Nanobody mutations against a SnoaL-like protein from Nocardia

Target, the SnoaL-like protein: MTTSTRTNAELAQAWLDALDNVDNFAPLCAPGAQVWHSNDNIWISFEKAIENVHTVGGLPTMTNRRFTVTDDGFLVQFSGELNGQKIHNTIIVRTENGFATHAEEYIGLELDPAVLGTVSNA

Starting binder, a nanobody numbered sequentially along its chain: QVKLEESGGGLVQAGGSLRLSCAASGRTSLIYGNGWFRQTPGKERELVAAINTESGSTHYADSVKGRFTISRDNAKSTVYLQMNSLKPEDTAVYYCAALMVFSWNFYWGPGTQVTVSS

Computed backbone of the complex, before any changes:
Amino acid sequence: MTTSTRTNAELAQAWLDALDNVDNFAPLCAPGAQVWHSNDNIWISFEKAIENVHTVGGLPTMTNRRFTVTDDGFLVQFSGELNGQKIHNTIIVRTENGFATHAEEYIGLELDPAVLGTVSNA
Amino acid sequence: QVKLEESGGGLVQAGGSLRLSCAASGRTSLIYGNGWFRQTPGKERELVAAINTESGSTHYADSVKGRFTISRDNAKSTVYLQMNSLKPEDTAVYYCAALMVFSWNFYWGPGTQVTVSS
Repeated sequence: MTTSTRTNAELAQAWLDALDNVDNFAPLCAPGAQVWHSNDNIWISFEKAIENVHTVGGLPTMTNRRFTVTDDGFLVQFSGELNGQKIHNTIIVRTENGFATHAEEYIGLELDPAVLGTVSNA
Repeated sequence: QVKLEESGGGLVQAGGSLRLSCAASGRTSLIYGNGWFRQTPGKERELVAAINTESGSTHYADSVKGRFTISRDNAKSTVYLQMNSLKPEDTAVYYCAALMVFSWNFYWGPGTQVTVSS
């Protein structure tokens, strides 16, 4: 595996752009890169993850995309909606030699205020 | 936190029809896509049909296209596979699968046997 000259900021922006076309994730990842999700506590390869998403026709549209560069890579944040469920996600990505090696995705559900009860700030 | 359970399998004559059902329970609002896969002994699971829960887009394996139809009742969180013009080579265990939002991994039911006799 060779190194890349791209910065973590460039990688992070490319990561956000790949949410629109998941085939663009592959060139950002080192061979054997793994992704973990808070929903199930399971690591899978990015290759398998991309294949699964292709099987169902791709990802929904994501909004509010931004990133922060970290000492070990970057994190990205974005929002989405699926079947009326709004979600807010953070993916923490570790990089080595200009490639992503591990990603951890924390998935936050936006609950309906009616389900949460009355909130008073008076 | 999602449980899948298939039903509707059984024995049928070649040229006949079956309808498989897969009921999902638990946090079903997180299901982004559904699929039906099948497996014969000694072979890997193969995709039969898939559906996107948001767009309704469908995809079929070439071997079943025109004969099988996947559909989903979003209110009941139930996915169906209508299998027409069945052939002996369609004999397999059929697995319902769900793709959970942002996990990018399929979750499986226990499977239901479909046997097509000549």

All structures, and all judgments of whether a mutation strengthens, weakens or preserves binding, are computed rather than measured.

Step 1. Binder tyrosine 32, in CDR1, goes to lysine. The tyrosine lies against target Val56, Leu59, Pro60 and Leu82. With this mutation, predicted binding stays put, and the starting binder remains the working design. Lysine reaches the same four residues, probably because its long hydrocarbon stem can stand in for the ring on this nonpolar patch.

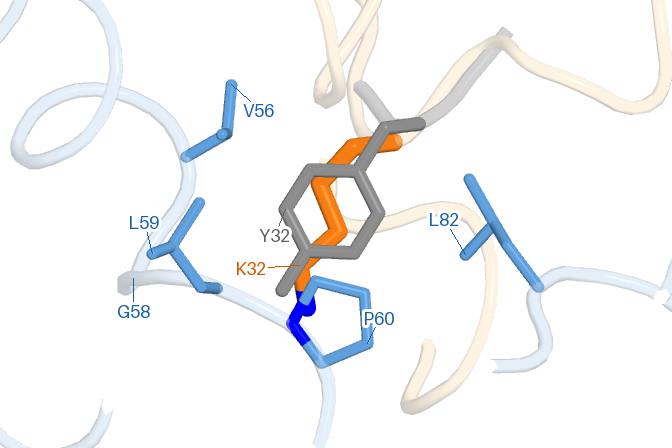
Tyrosine 32 (gray) to lysine (orange), with target Val56, Gly58, Leu59, Pro60 and Leu82 in blue. The close-ups each come from a single predicted structure, whose polar contacts are dashed; only those that persist from model to model count as bonds in the text.

Step 2. Binder glycine 33 (CDR1) goes to tyrosine and serine 103 (CDR3) to arginine. The glycine grazes target Val56, while the serine rests on target His37 and hydrogen-bonds to it through its own backbone. Modeling suggests that the pair loosens binding greatly, and neither mutation is kept. The binder cannot be placed reliably. Crowding by either large side chain is plausible, but their effects cannot be separated.

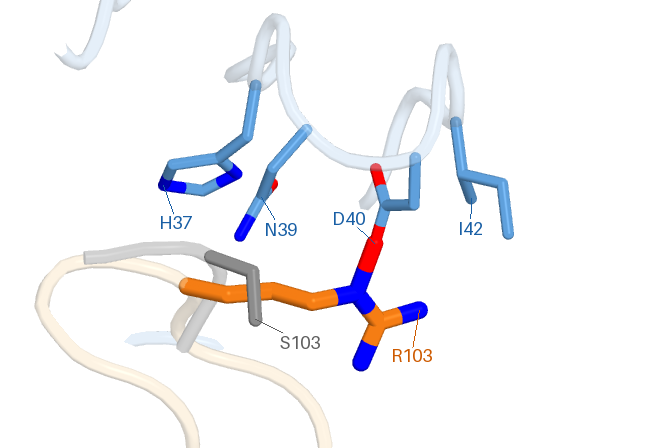
Serine 103 to arginine, with target His37, Asn39, Asp40 and Ile42.

Step 3. Binder isoleucine 31, whose backbone hydrogen-bonds to target Asn83 from CDR1, goes to valine. The predicted strength of binding persists, and isoleucine stays. Valine makes the same bond, so the missing carbon seems to matter little.

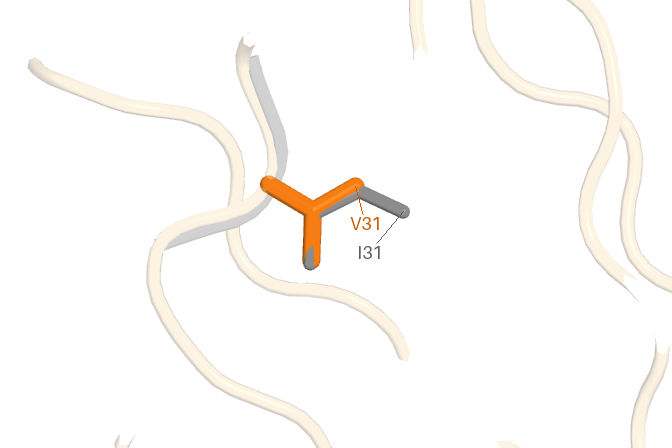
Isoleucine 31 to valine, with no target residue near enough to draw.

Step 4. Binder isoleucine 31 goes to phenylalanine and phenylalanine 102 (CDR3) to lysine. Ile31 has its backbone bond to target Asn83. Phe102 bonds through its backbone to target His37 and sits among target Met62, Phe78, Ile87, Asn89, Glu105 and Ile107. Predicted affinity declines, and both mutations are dropped. No trustworthy model of the complex emerges. Burying a charge in the largely nonpolar site of Phe102 is a likely cost, though Phe31 may contribute.

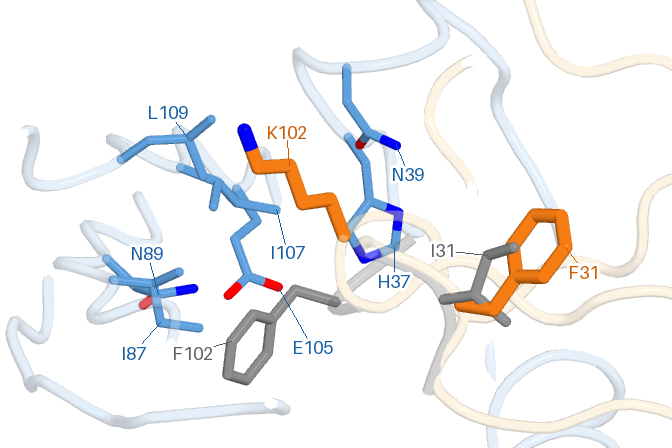
Phenylalanine 102 to lysine and isoleucine 31 to phenylalanine, with target residues including His37, Ile87, Asn89 and Ile107.

Step 5. Binder phenylalanine 106, in CDR3, goes to asparagine. The ring covers target Asn52, Thr55 and Val56. Computed binding comes out about equal to that of the working design, which keeps phenylalanine. The asparagine hydrogen-bonds to target Asn52, which may offset the lost packing.

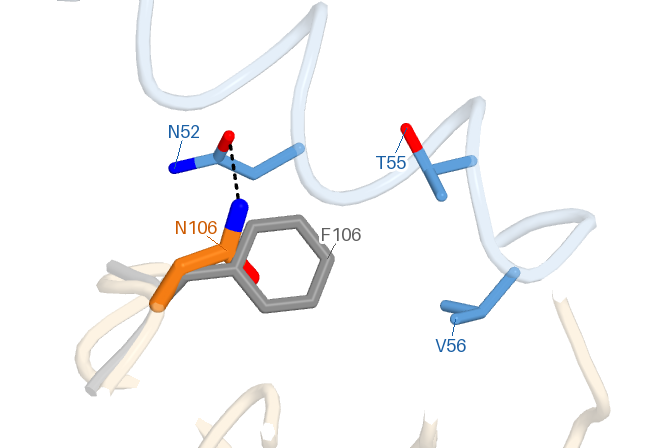
Phenylalanine 106 to asparagine, with target Asn52, Thr55 and Val56.

Step 6. In the binder's CDR2, alanine 50 goes to leucine and histidine 59 to asparagine. The alanine rests against target Thr55, which the histidine only brushes. The binder bearing both mutations is predicted to outperform the working design and replaces it. Leu50 still meets Thr55, and binder Asn59 hydrogen-bonds to that residue's backbone. Fuller packing or the new bond could be responsible, and this step cannot distinguish them.

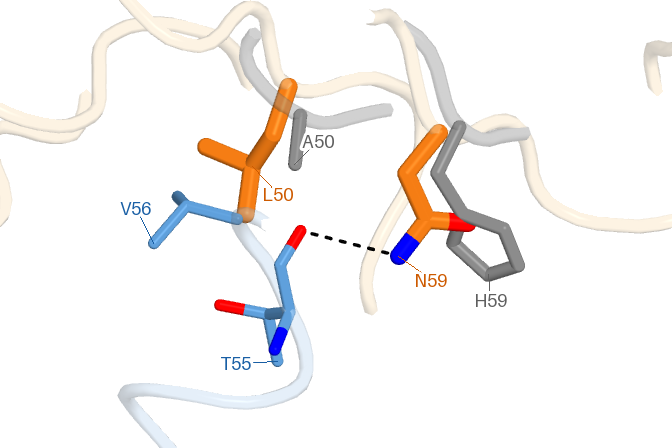
Alanine 50 to leucine and histidine 59 to asparagine, with target Thr55 and Val56.

Step 7. Binder asparagine 52, in CDR2, goes to leucine. Its amide hydrogen-bonds to the backbone of target Val56. With this mutation, predicted binding goes down, so asparagine stays. Leucine touches Val56 but cannot form the bond, and binder Asn59 also loses its bond to target Thr55. The target backbone here appears to prefer a polar partner.

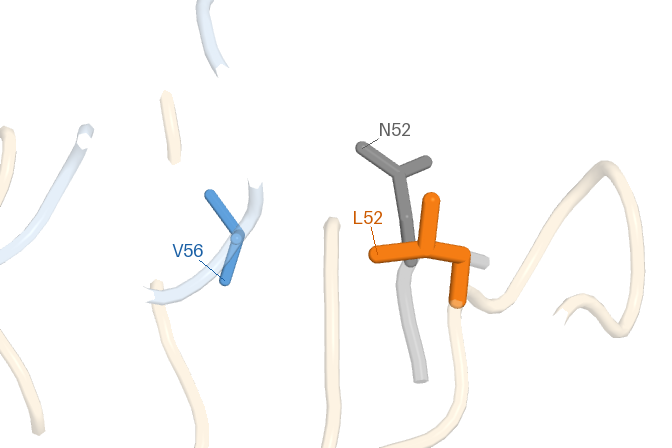
Binder asparagine 52 to leucine, with target Val56.

Step 8. Binder asparagine 105, in CDR3, goes to glycine. The asparagine makes only glancing contact with target Asp40, Ile42, Ile44 and Asn52. The modeled complex suggests that glycine loosens binding, and it is not kept. Of those contacts, only a faint one with target Asn52 survives, and binder Trp104 leaves target Pro60. Glycine may make the loop too flexible to hold its neighbors in place.

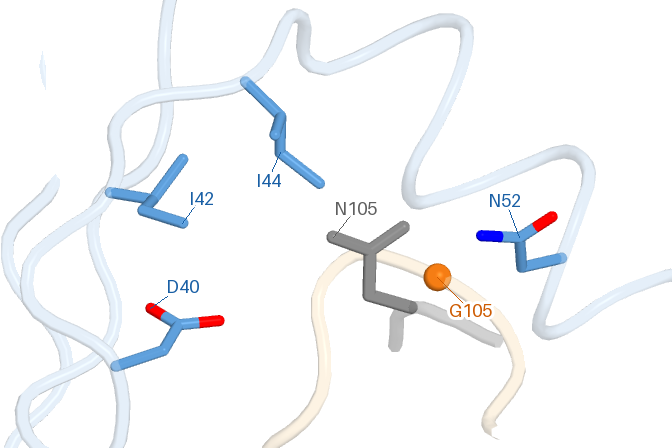
Asparagine 105 to glycine, with target Asp40, Ile42, Ile44 and Asn52.

Step 9. Binder phenylalanine 106, which in the working design leans on target Asn52, goes to serine. The predicted strength of binding shrinks sharply, and phenylalanine stays. The complex is too uncertain to assign contacts. Since asparagine is tolerated in step 5, a ring is not always needed, but serine may be too short either to pack or to make a compensating bond.

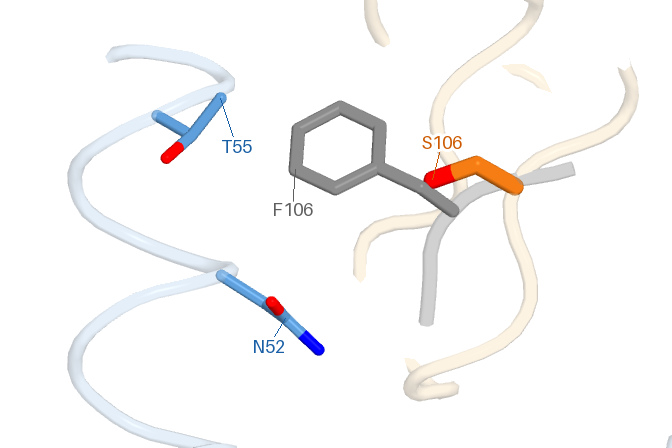
Phenylalanine 106 to serine, with target Asn52 and Thr55.

Step 10. Binder leucine 50, which sits against target Thr55, goes to phenylalanine. Predicted affinity declines, and leucine is retained. The ring reaches both Thr55 and Val56 of the target, while binder Asn59 loses its bond to the Thr55 backbone. The ring may be too bulky for the space, shifting its neighbors even as it touches more of the target.

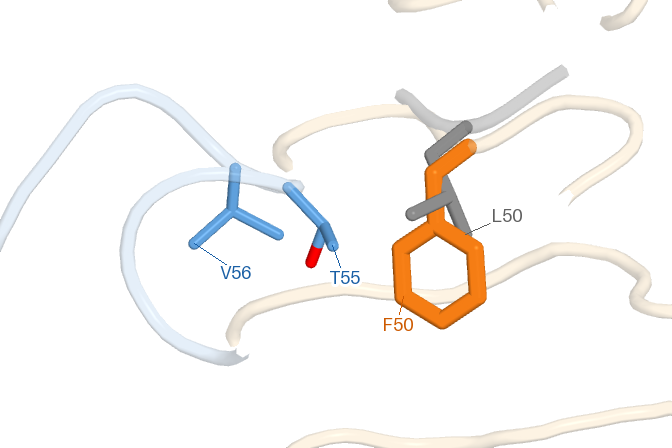
Leucine 50 to phenylalanine, with target Thr55 and Val56.

Step 11. Binder asparagine 59, hydrogen-bonded to the backbone of target Thr55, goes to isoleucine. Computed binding comes out about equal to that of the working design, which is unchanged. Isoleucine gives up the bond and only skims Thr55. The bond therefore seems dispensable, or else small packing gains elsewhere make up for it.

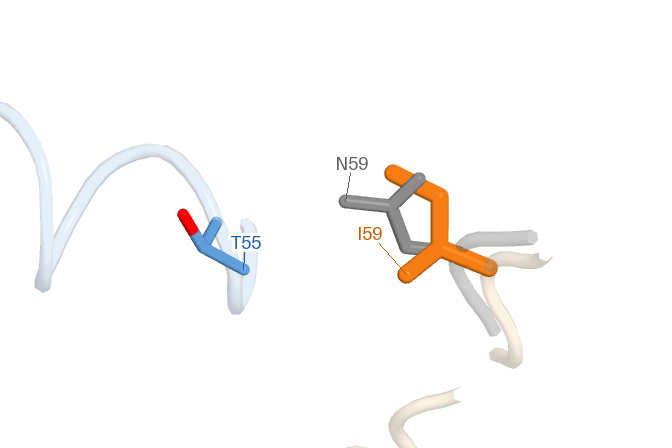
Asparagine 59 to isoleucine, with target Thr55.

Step 12. Binder serine 29 (CDR1) goes to tyrosine and tyrosine 107 (CDR3) to proline. The serine lightly contacts target Leu82, Asn83 and Gln85, and Tyr107 just reaches target Asp40. This binder is predicted to underperform the working design by a wide margin and is discarded. With no dependable placement, contacts cannot explain the loss. Proline could distort CDR3, or the new tyrosine could crowd the interface.

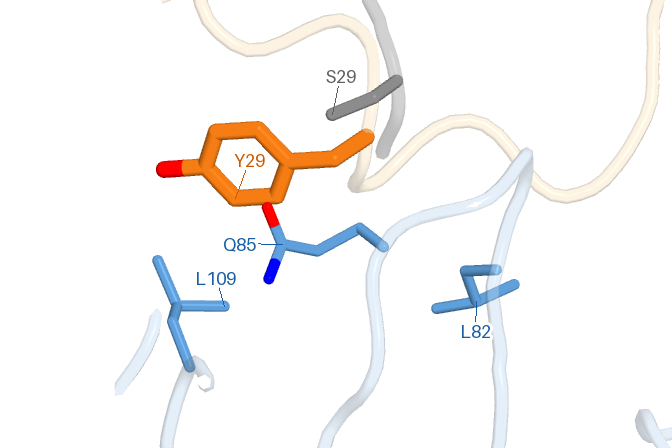
Serine 29 to tyrosine, with target Leu82, Gln85 and Leu109.

Step 13. Binder asparagine 105, still in light contact with target Asp40, Ile42, Ile44 and Asn52, goes to serine. With this mutation, predicted binding stays put, and asparagine remains. Serine grazes target Ile44 and Asn52. Together with step 8, this suggests that a small polar side chain is enough here, whereas having none carries a cost.

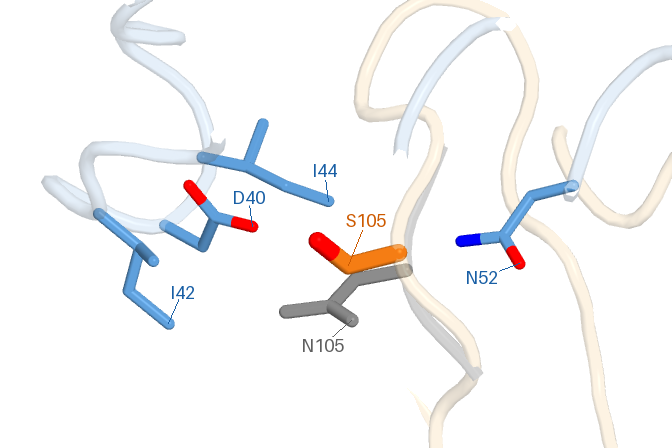
Asparagine 105 to serine, with target Asp40, Ile42, Ile44 and Asn52.

Step 14. Binder leucine 99, in CDR3, goes to methionine. The leucine lies on the target helix at Asn52 and Val56. The modeled complex suggests that methionine tightens binding, and it joins the working design. It touches the same two residues. Elsewhere, binder Tyr32 gains a bond to the backbone of target Leu59, and binder Leu30 and Leu47 meet target Gln85 and Thr55 respectively, although bonds to target Asn83 and Asn39 are lost. The flexible, unbranched chain may let the binder settle more snugly.

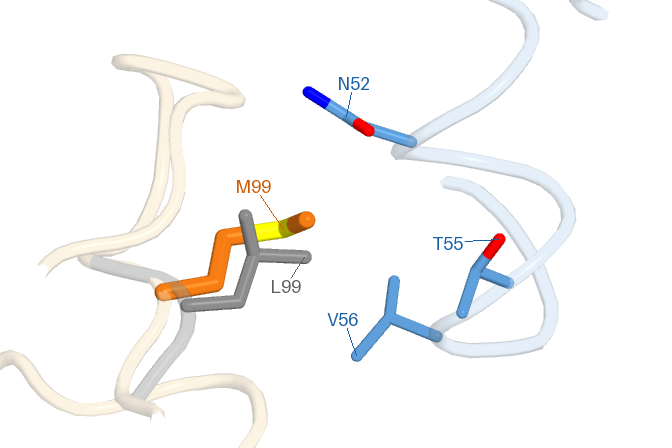
Leucine 99 to methionine, with target Asn52, Thr55 and Val56.

Step 15. Binder asparagine 59, still bonded to the backbone of target Thr55, goes to aspartate. The predicted strength of binding shrinks greatly, so asparagine stays. Aspartate hardly reaches Thr55, and binder Tyr32 loses its bond to target Leu59. Because isoleucine drops the Thr55 bond without penalty, the likelier problem is a negative charge near the backbone carbonyls at the end of the target helix.

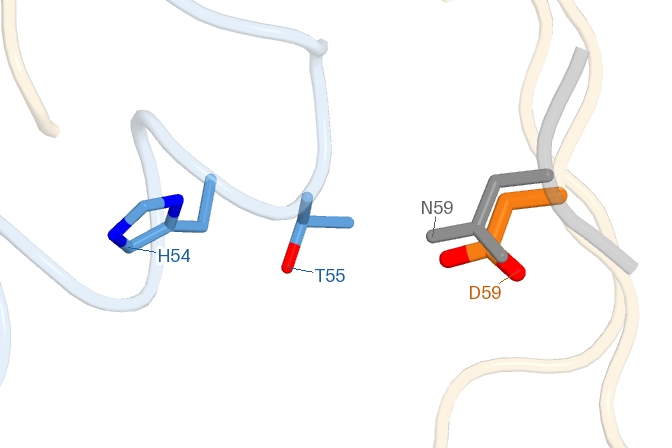
Asparagine 59 to aspartate, with target His54 and Thr55.

Step 16. Binder leucine 30, in CDR1, goes to isoleucine. The leucine contacts target Gln85 and Leu109. Predicted affinity improves, and the mutation is carried forward. Isoleucine keeps both partners. In CDR3, binder Trp104 gains contact with target Phe46 and takes over backbone bonding to target His37 from binder Phe102 and Ser103. The local contacts do not explain the gain, which may reflect a small shift of the whole binder.

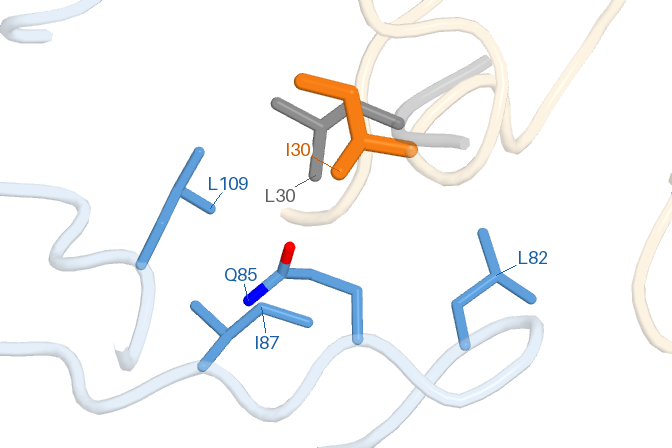
Leucine 30 to isoleucine, with target Leu82, Gln85, Ile87 and Leu109.

Step 17. Binder leucine 50, now against target Thr55 and Val56, goes back to alanine. Computed binding comes out weaker than for the working design, which keeps leucine. Alanine reaches only Thr55, and binder Glu54 loses its bonds to target Thr61. Leucine thus appears to help in its own right, as a middle size between alanine and phenylalanine.

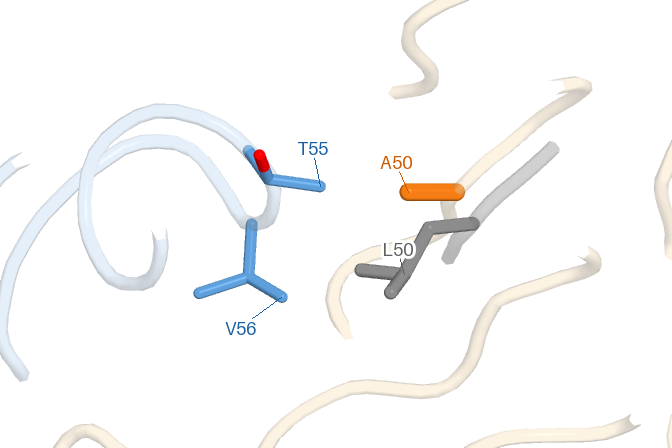
Leucine 50 to alanine, with target Thr55 and Val56.

Step 18. Binder glutamate 54, in CDR2, goes to tryptophan. The glutamate hydrogen-bonds to both the side chain and the backbone of target Thr61 and lies against target Leu82. The binder bearing tryptophan is predicted to fall far short of the working design, so glutamate stays. The ring covers target Pro60, Thr61 and Leu82 but makes neither bond, and binder Tyr32 loses its bond to target Leu59. Added nonpolar bulk seems a poor substitute for this polar anchor.

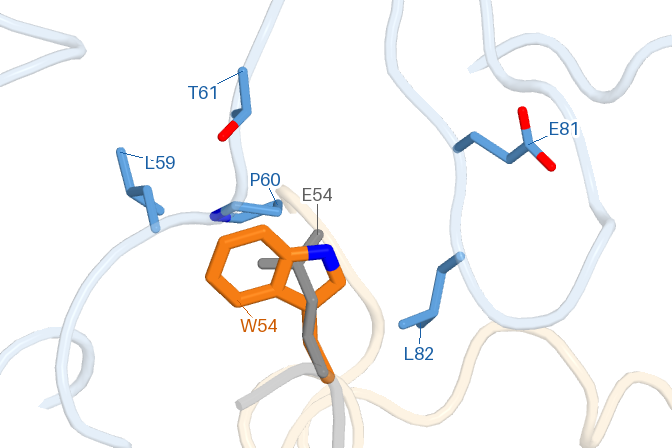
Glutamate 54 to tryptophan, with target Leu59, Pro60, Thr61, Glu81 and Leu82.

The best design overall is the working design from step 16. It carries leucine 30 to isoleucine, alanine 50 to leucine, histidine 59 to asparagine and leucine 99 to methionine. Its predicted binding is far better than that of the starting nanobody, and its interface is modeled with confidence.

Final binder: QVKLEESGGGLVQAGGSLRLSCAASGRTSIIYGNGWFRQTPGKERELVALINTESGSTNYADSVKGRFTISRDNAKSTVYLQMNSLKPEDTAVYYCAAMMVFSWNFYWGPGTQVTVSS

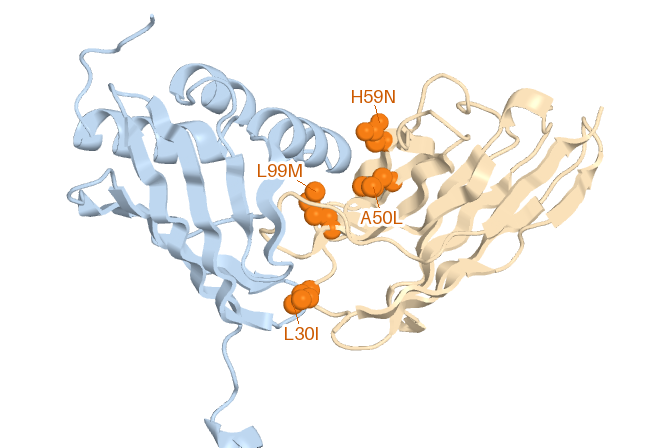
The final complex, with the target pale blue, the binder pale orange and the mutated side chains as orange spheres.

The predictions favor a binder built around large nonpolar side chains in CDR3. Binder Phe102 sits among target Pro60, Met62, Phe78 and Ile87, and binder Trp104 among target Phe25, His37, Phe46, Ala49, Val53 and Leu59. Their importance is inferred mainly from contacts, since Trp104 is never mutated and Phe102 only in a pair. Binder Tyr32 covers the neighboring nonpolar patch, where lysine also serves.

Around this core, the predictions favor modest adjustments to the binder's nonpolar side chains: isoleucine at 30, methionine at 99 and medium-sized leucine at 50, the last two against the target helix that ends at Val56. They favor polar groups where the target offers its backbone, namely binder Asn52 for target Val56 and binder Glu54 for target Thr61. Binder position 106 accepts phenylalanine or asparagine, 105 asparagine or serine, 59 asparagine or isoleucine, and 31 isoleucine or valine.

In the binder, the predictions most strongly disfavor aspartate at 59, tryptophan at 54 and serine at 106, and they also count against leucine at 52, glycine at 105, and alanine or phenylalanine at 50. Tyr33 with Arg103, Phe31 with Lys102, and Tyr29 with Pro107 are disfavored as pairs, with the share of each mutation unknown.